Editing a minibinder against a RuvABC endonuclease subunit

Target sequence: MTTTVIGIDPSLRRTGLARVTIPAERDPIAETRVRPSTGTRQATLTDRAARLAGITGYVLDYALPCHLAVIEGPSLGSGGVGSAWDRAGLWWRIVARLLGHDAPVAVVPPQTRAKWATGSGRADKETVRQAIARLWQPYWQPQHATDDNEADALVLASMGAHWLGLLPMAGPDPAALAGAAWPDREGIAA

Starting binder sequence: MNEFLELVAEDFIKAYKIAKERGLKGLVEAGKDDFEDLKEFIKSAGLYDEPDTKEFFSKIEKAI

Co-folded model of the target and the binder:
């Protein structure tokens, strides 16, 4: 039985995605992706809706089917007021569509993600990127996750795999998993 | 309410109702927190009293 866990770091500009695949009798596999999207100051309301639809469609095509989707919790205060509606809309659309396809969804706050990866909820992006690269080193060539969004997404997917008891390596702070909102586990594992 | 905000509200309500129906308490609480954070963010920016904004929040509050 092969288990697939998706990590999703929603972003209007650069949504991060990761897929962790856990074969029953083989090494785990990680892959990452970033979906860039450019907005303009002159975007109409129709343009803004189309942008959200485009990002969401890409995310769903990447993520489904999966055993678990792990999405970073919303962080509305991290951006300007002008994009707050779009950031909220993106997050809720992705969640609504995942739930509509009966994908199990977990939500991880950004500080919880950082804490699981590094031991510190206040770790900066470079520290998180380096930590997740070290965690995965036993299984493939170190990948330079030069994009912080890909690294964050991989942490999210790794957390999900760990929560399922399927990740063969351990991060420095497994207790940080308690900071996330997990779905019922029994519905996920075959 | 403008079409964009209508879509945002509909997705919010859809995700919330599905999560609540399925007993996903963590996700329901995350949704409530996000809704209140958005409201406070919009208030702090001085935009809460705009008609489309009031209608957006009213629609969600009635549905949840």
């Amino acid at each position: 039985m092969t288990t697939t866990v998706i990590g999703i770091d929603p972003s209007l500009r650069r949504t991060g995605l990761a897929r962790v695949t856990i074969p029953a009798e083989r090494d785990p596999i990680a892959e990452t992706r970033v979906r860039p999207s450019t907005g303009t100051r002159q975007a109409t309301l129709t343009d803004r809706a189309a942008r959200l639809a485009g990002i969401t469609g890409y995310v769903l095509d990447y993520a489904l089917p999966c055993h678990l989707a792990v999405i970073e919790g919303p962080s509305l205060g991290s951006g300007g007021v002008g994009s707050a509606w779009d950031r909220a809309g993106l997050w809720w659309r992705i969640v609504a569509r995942l739930l509509g396809h009966d994908a199990p969804v977990a939500v991880v706050p950004p500080q919880t993600r950082a804490k699981w990866a590094t031991g510190s909820g206040r770790a900066d992006k470079e520290t998180v990127r380096q930590a997740i690269a070290r965690l995965w080193q036993p299984y493939w060539q170190p990948q330079h996750a030069t994009d912080d969004n890909e690294a964050d997404a991989l942490v999210l997917a790794s957390m999900g795999a760990h929560w399922l008891g399927l990740l063969p390596m351990a991060g420095p702070d497994p207790a940080a998993l308690a900071g996330a909102a997990w779905p019922d586990r029994e519905g996920i594992a075959a | 309410m403008n079409e964009f905000l209508e879509l945002v509200a509909e997705d919010f309500i859809k995700a919330y109702k599905i999560a609540k129906e399925r007993g996903l308490k963590g996700l329901v609480e995350a949704g409530k927190d996000d809704f209140e954070d958005l409201k406070e963010f919009i208030k702090s920016a001085g935009l809460y009293d705009e008609p489309d904004t009031k209608e957006f929040f009213s629609k969600i509050e009635k549905a949840i």

The target is the endonuclease subunit of the Holliday junction resolvasome RuvABC from Pseudonocardiaceae. The site spans helical stretches at L45 to L52 and V81 to G100, plus neighbouring loops and strands. The binder's three helices, 64 residues in all, meet it around the target's W85 and W92.

All structures and binding outcomes here come from computation, not measurement. Each round edits the parent, the best design so far, and is compared with it.

Is the L5->T variant expected to bind the target worse? Yes, far worse. Binder position 5, in helix 1, rests against the target's W85 with either residue, so the contacts alone do not explain the drop. Threonine is shorter, more polar and less suited to helices, and may cover the ring less well.

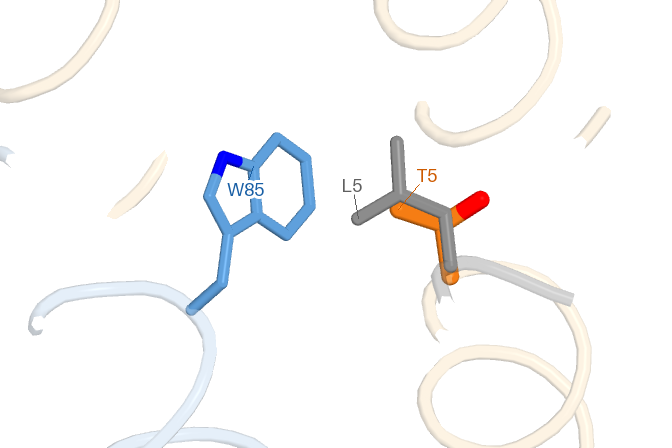
L5->T beside the target's W85, with the old side chain gray, the new one orange and target residues blue. Throughout, dashed lines are the polar contacts of just the one model drawn; the text counts only contacts that most of the models share.

Would L7->M make predicted binding weaker or stronger? Stronger. In helix 1, leucine only grazes the target's A49 and R93, whereas methionine settles against A49. Its longer, flexible chain may fit this edge more easily. M7 joins the parent.

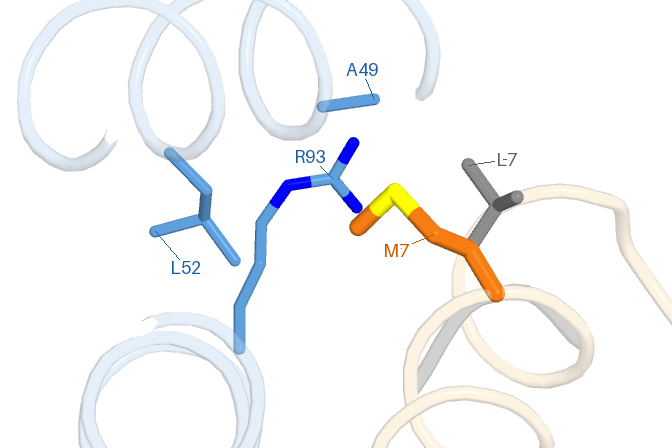
L7->M with the target's A49, L52 and R93.

Is F4->H predicted to improve on the parent? No, it is a large step backward. Near the start of helix 1, phenylalanine touches the target's L45, R48, A49, L52, W85 and D86. With histidine, the binder cannot be placed reliably. This pocket probably needs a greasier ring than the small, polar imidazole.

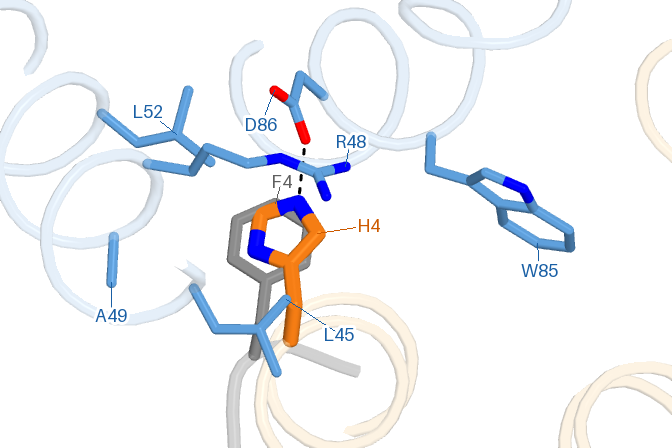
F4->H among the target's L45, R48, A49, L52, W85 and D86.

Does A19->Y make modelled binding worse? Yes, much worse. The alanine, late in helix 1, just brushes the target's L99, and the tyrosine variant has no dependable bound arrangement. A bulky ring may crowd either the interface or the binder's own fold.

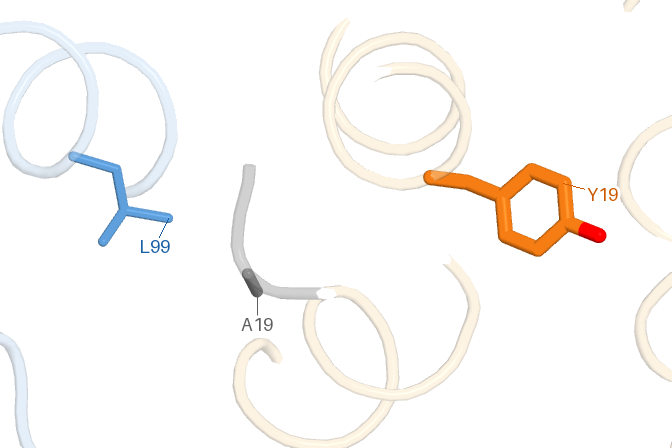
A19->Y, laid onto the parent's pose, near the target's L99.

Would the F12->M variant bind more weakly or more strongly? Probably neither; the predictions are roughly equal. Both helix 1 side chains lie against the target's W92, although the binder's L27 loses touch with the target's V95. Methionine seems able to stand in for the ring, but the parent keeps F12.

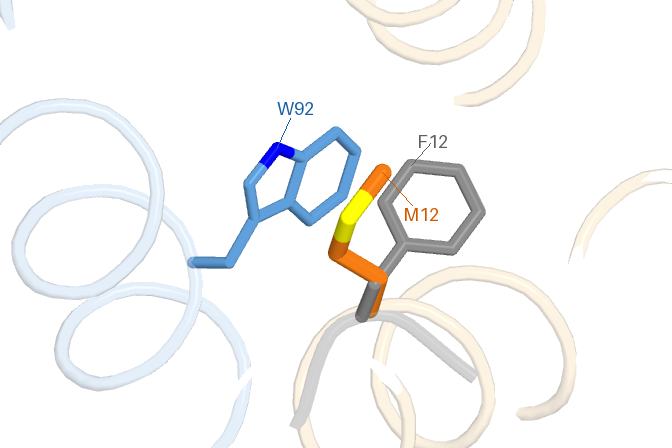
F12->M beside the target's W92.

Is G26->I a predicted improvement? No, a step backward. Isoleucine in helix 2 turns a glancing contact with the target's A181 into a real one. However, the binder's L27 leaves the target's V95, and the binder's D34 loses its hydrogen bond to the target's W92. The added bulk may shift the helix, costing more than it gains.

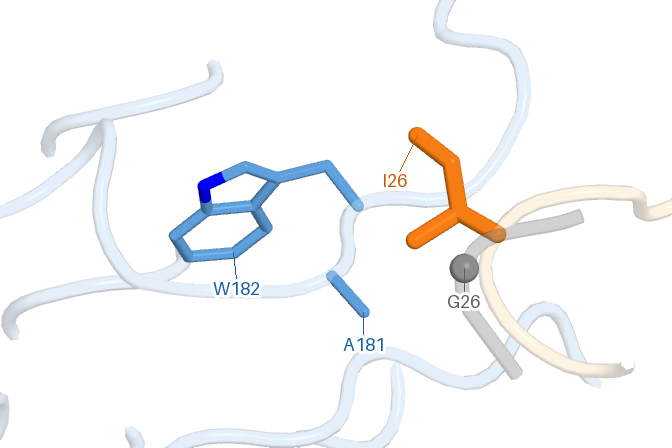
G26->I near the target's A181 and W182.

Is I42->F expected to bind worse? Yes, worse. Isoleucine in helix 2 touches the target's W85, and phenylalanine keeps that contact while also reaching A84. The contacts do not account for the loss; perhaps the ring fits awkwardly among the binder side chains around W85.

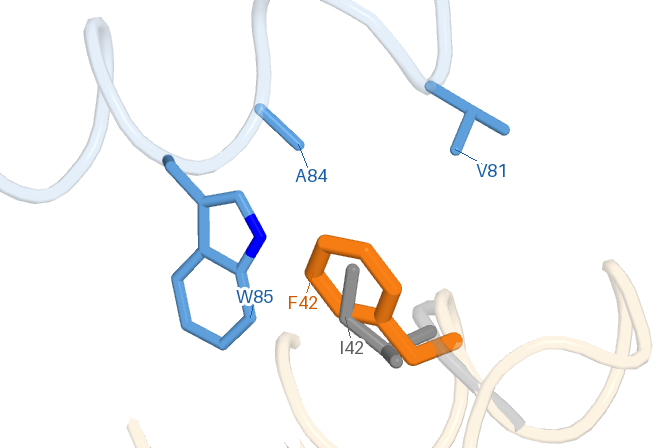
I42->F with the target's V81, A84 and W85.

Would L5->Q weaken or strengthen binding? The prediction is much weaker. Glutamine still meets the target's W85, and the binder's L24 gains a contact with the target's P183. Since threonine also fared badly, position 5 seems to need leucine's nonpolar bulk, beyond simply touching the tryptophan.

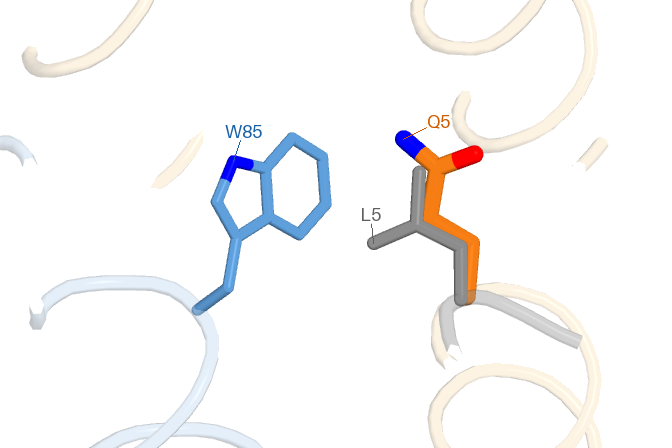
L5->Q beside the target's W85.

Does F41->Y improve on the parent in the model? Yes, it does. In helix 2, phenylalanine lies against the target's G80, V81 and A84. Tyrosine keeps V81 and A84, trades G80 for L76, and hydrogen bonds to the backbone of G79. Its hydroxyl plausibly suits this glycine-rich loop, where backbone groups are accessible. Y41 is carried forward.

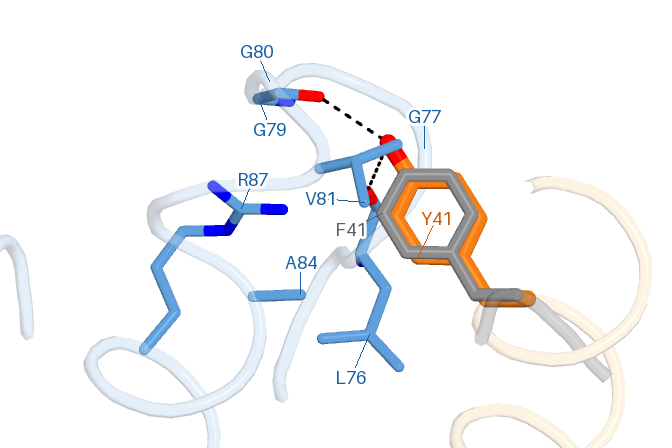
F41->Y with the target's L76, G79, G80, V81 and A84.

Is the R22->F variant predicted to bind worse? Yes, by a wide margin. At the end of helix 1, arginine hydrogen bonds to the backbone of the target's L99 and forms a salt bridge with D102. Phenylalanine can do neither, which may be why the binder's placement becomes uncertain.

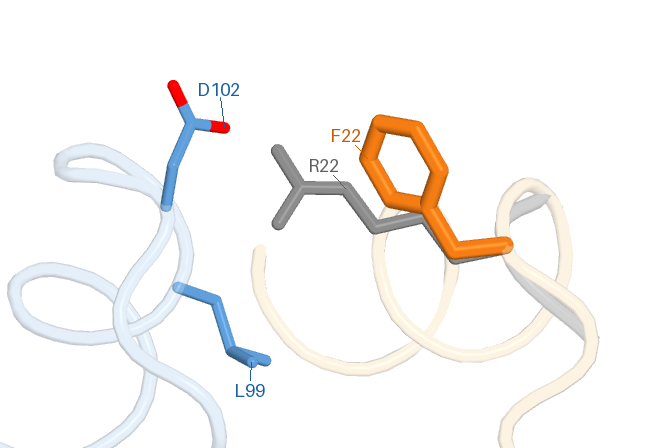
R22->F near the target's L99 and D102.

Would A15->S bind more weakly or more strongly? More weakly, by prediction. The helix 1 alanine sits against the target's W92, V95 and A96, and serine keeps only V95 and A96. A hydroxyl is probably unwelcome on this nonpolar patch.

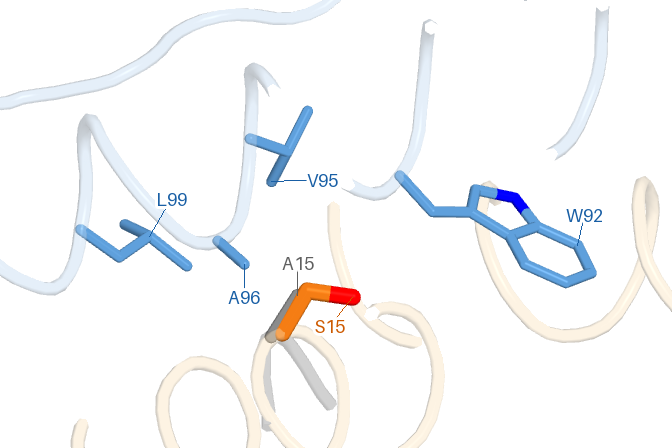
A15->S with the target's W92, V95, A96 and L99.

Is F12->L a computed improvement? No, a large setback. Leucine touches the target's W92 as phenylalanine does, and the binder's A30 even gains the target's V107, so the contacts leave this unexplained. Because methionine was tolerated, shape may matter more than aromaticity, with leucine's shorter, forked chain fitting poorly.

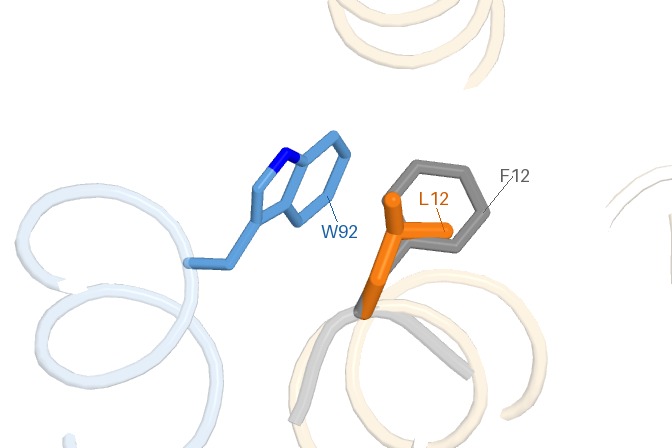
F12->L beside the target's W92.

Is R22->Q expected to bind worse? Yes, far worse. Glutamine hardly reaches the target's L99 and D102, and both the backbone hydrogen bond and the salt bridge vanish. Together with the phenylalanine result, this suggests that arginine's length and positive charge matter, and polarity alone is not enough.

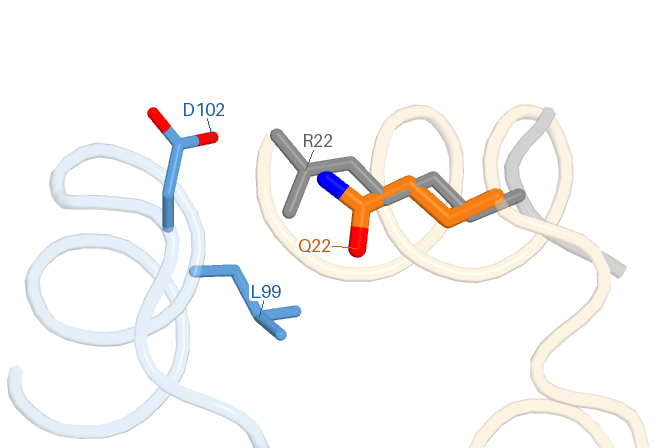
R22->Q near the target's L99 and D102.

Would D34->S make modelled binding weaker or stronger? Stronger. In this parent, the helix 2 aspartate rests against the target's P74 and W92. Serine keeps P74 and hydrogen bonds to W92. The binder's V8 and F35 gain contact with W92 while its D11 and A15 lose it, and its A30 reaches the target's V107. A small, neutral donor or acceptor may suit this nonpolar neighbourhood better than a charge. S34 is kept.

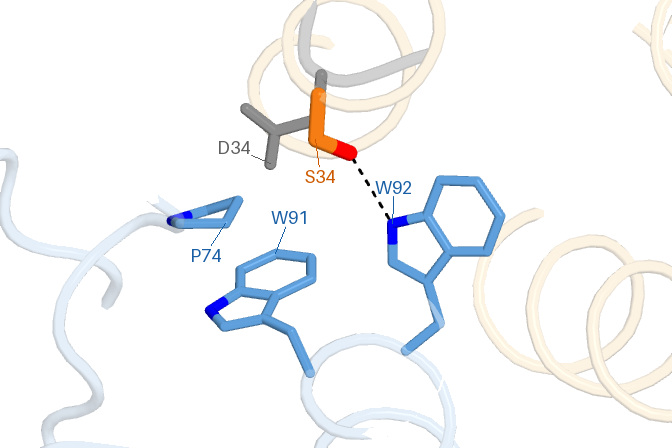
D34->S with the target's P74, W91 and W92.

Is A15->L + L27->M predicted to improve on the parent? Yes, it is. In helix 1, leucine adds the target's W91 and W92 to alanine's contacts with V95 and A96. In helix 2, methionine keeps the target's V95 but exchanges L99 for the strand residues V105 and V107. The binder's D11 also regains W92. The larger nonpolar surface probably helps, though neither edit can be credited alone. Both enter the parent.

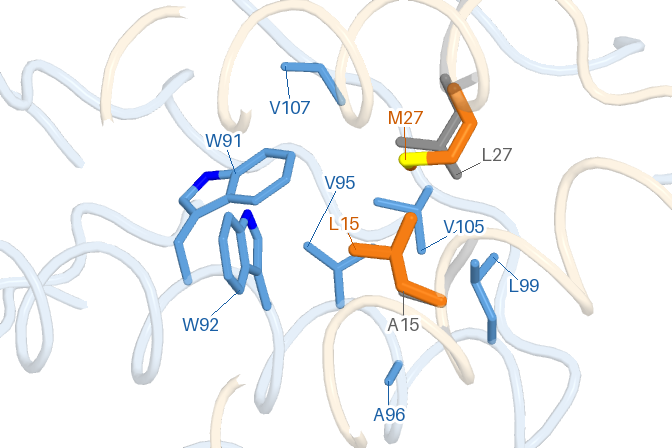
A15->L + L27->M with the target's W91, W92, V95, A96, L99, V105 and V107.

Is M7->I expected to bind worse? No, about equally. Methionine now lies against the target's A49 and R93, while isoleucine only skims them, and the binder's E3 gains a hydrogen bond to the target's T46. That bond may compensate, or close contact here may matter less than the earlier leucine comparison suggested. The parent keeps M7.

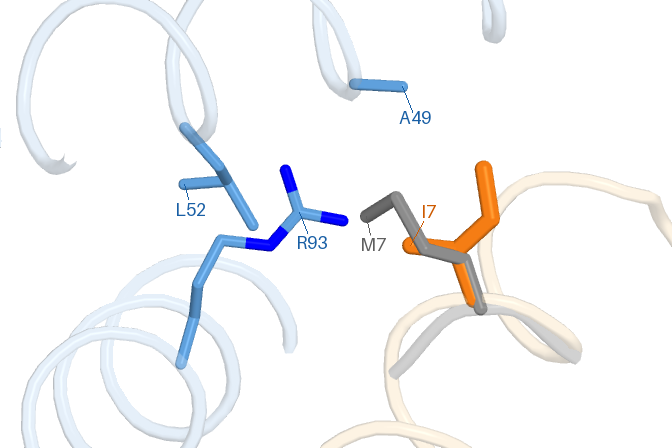
M7->I with the target's A49, L52 and R93.

The best design carries L7->M + A15->L + L27->M + D34->S + F41->Y. It is predicted to bind far better than the start, with a confidently modelled interface.

Final binder sequence: MNEFLEMVAEDFIKLYKIAKERGLKGMVEAGKDSFEDLKEYIKSAGLYDEPDTKEFFSKIEKAI

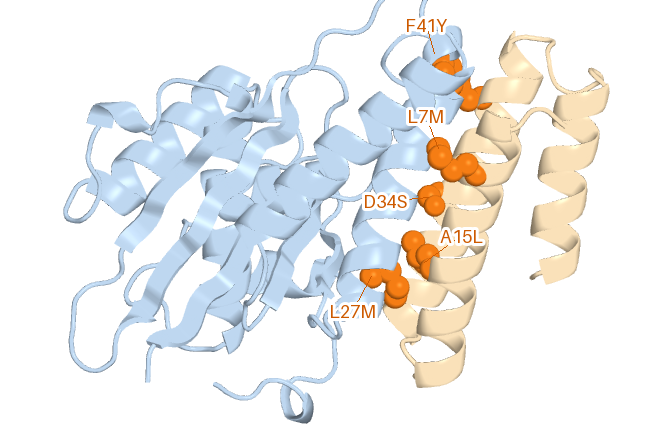
The final complex, with the target pale blue, the binder pale orange and side chains that differ from the start as orange spheres.

What does this target want from a binder? The predictions favor well-fitted nonpolar cover along its helices. That means phenylalanine at binder position 4 for the pocket by the target's L45 and L52, leucine at 5 and isoleucine at 42 against W85, and phenylalanine or methionine at 12 against W92. Leucine at 15 paired with methionine at 27 extends the cover toward the target's W91, V105 and V107. Position 7 accepts methionine or isoleucine.

They also favor specific polar partners: arginine at 22 for the target's D102 and L99 backbone, serine at 34 for W92, and tyrosine at 41 for the G79 backbone. They disfavor polar replacements at binder positions 4, 5 and 15, leucine at 12, loss of the arginine at 22, and the bulkier residues tried at 19, 26 and 42, even where these add a contact.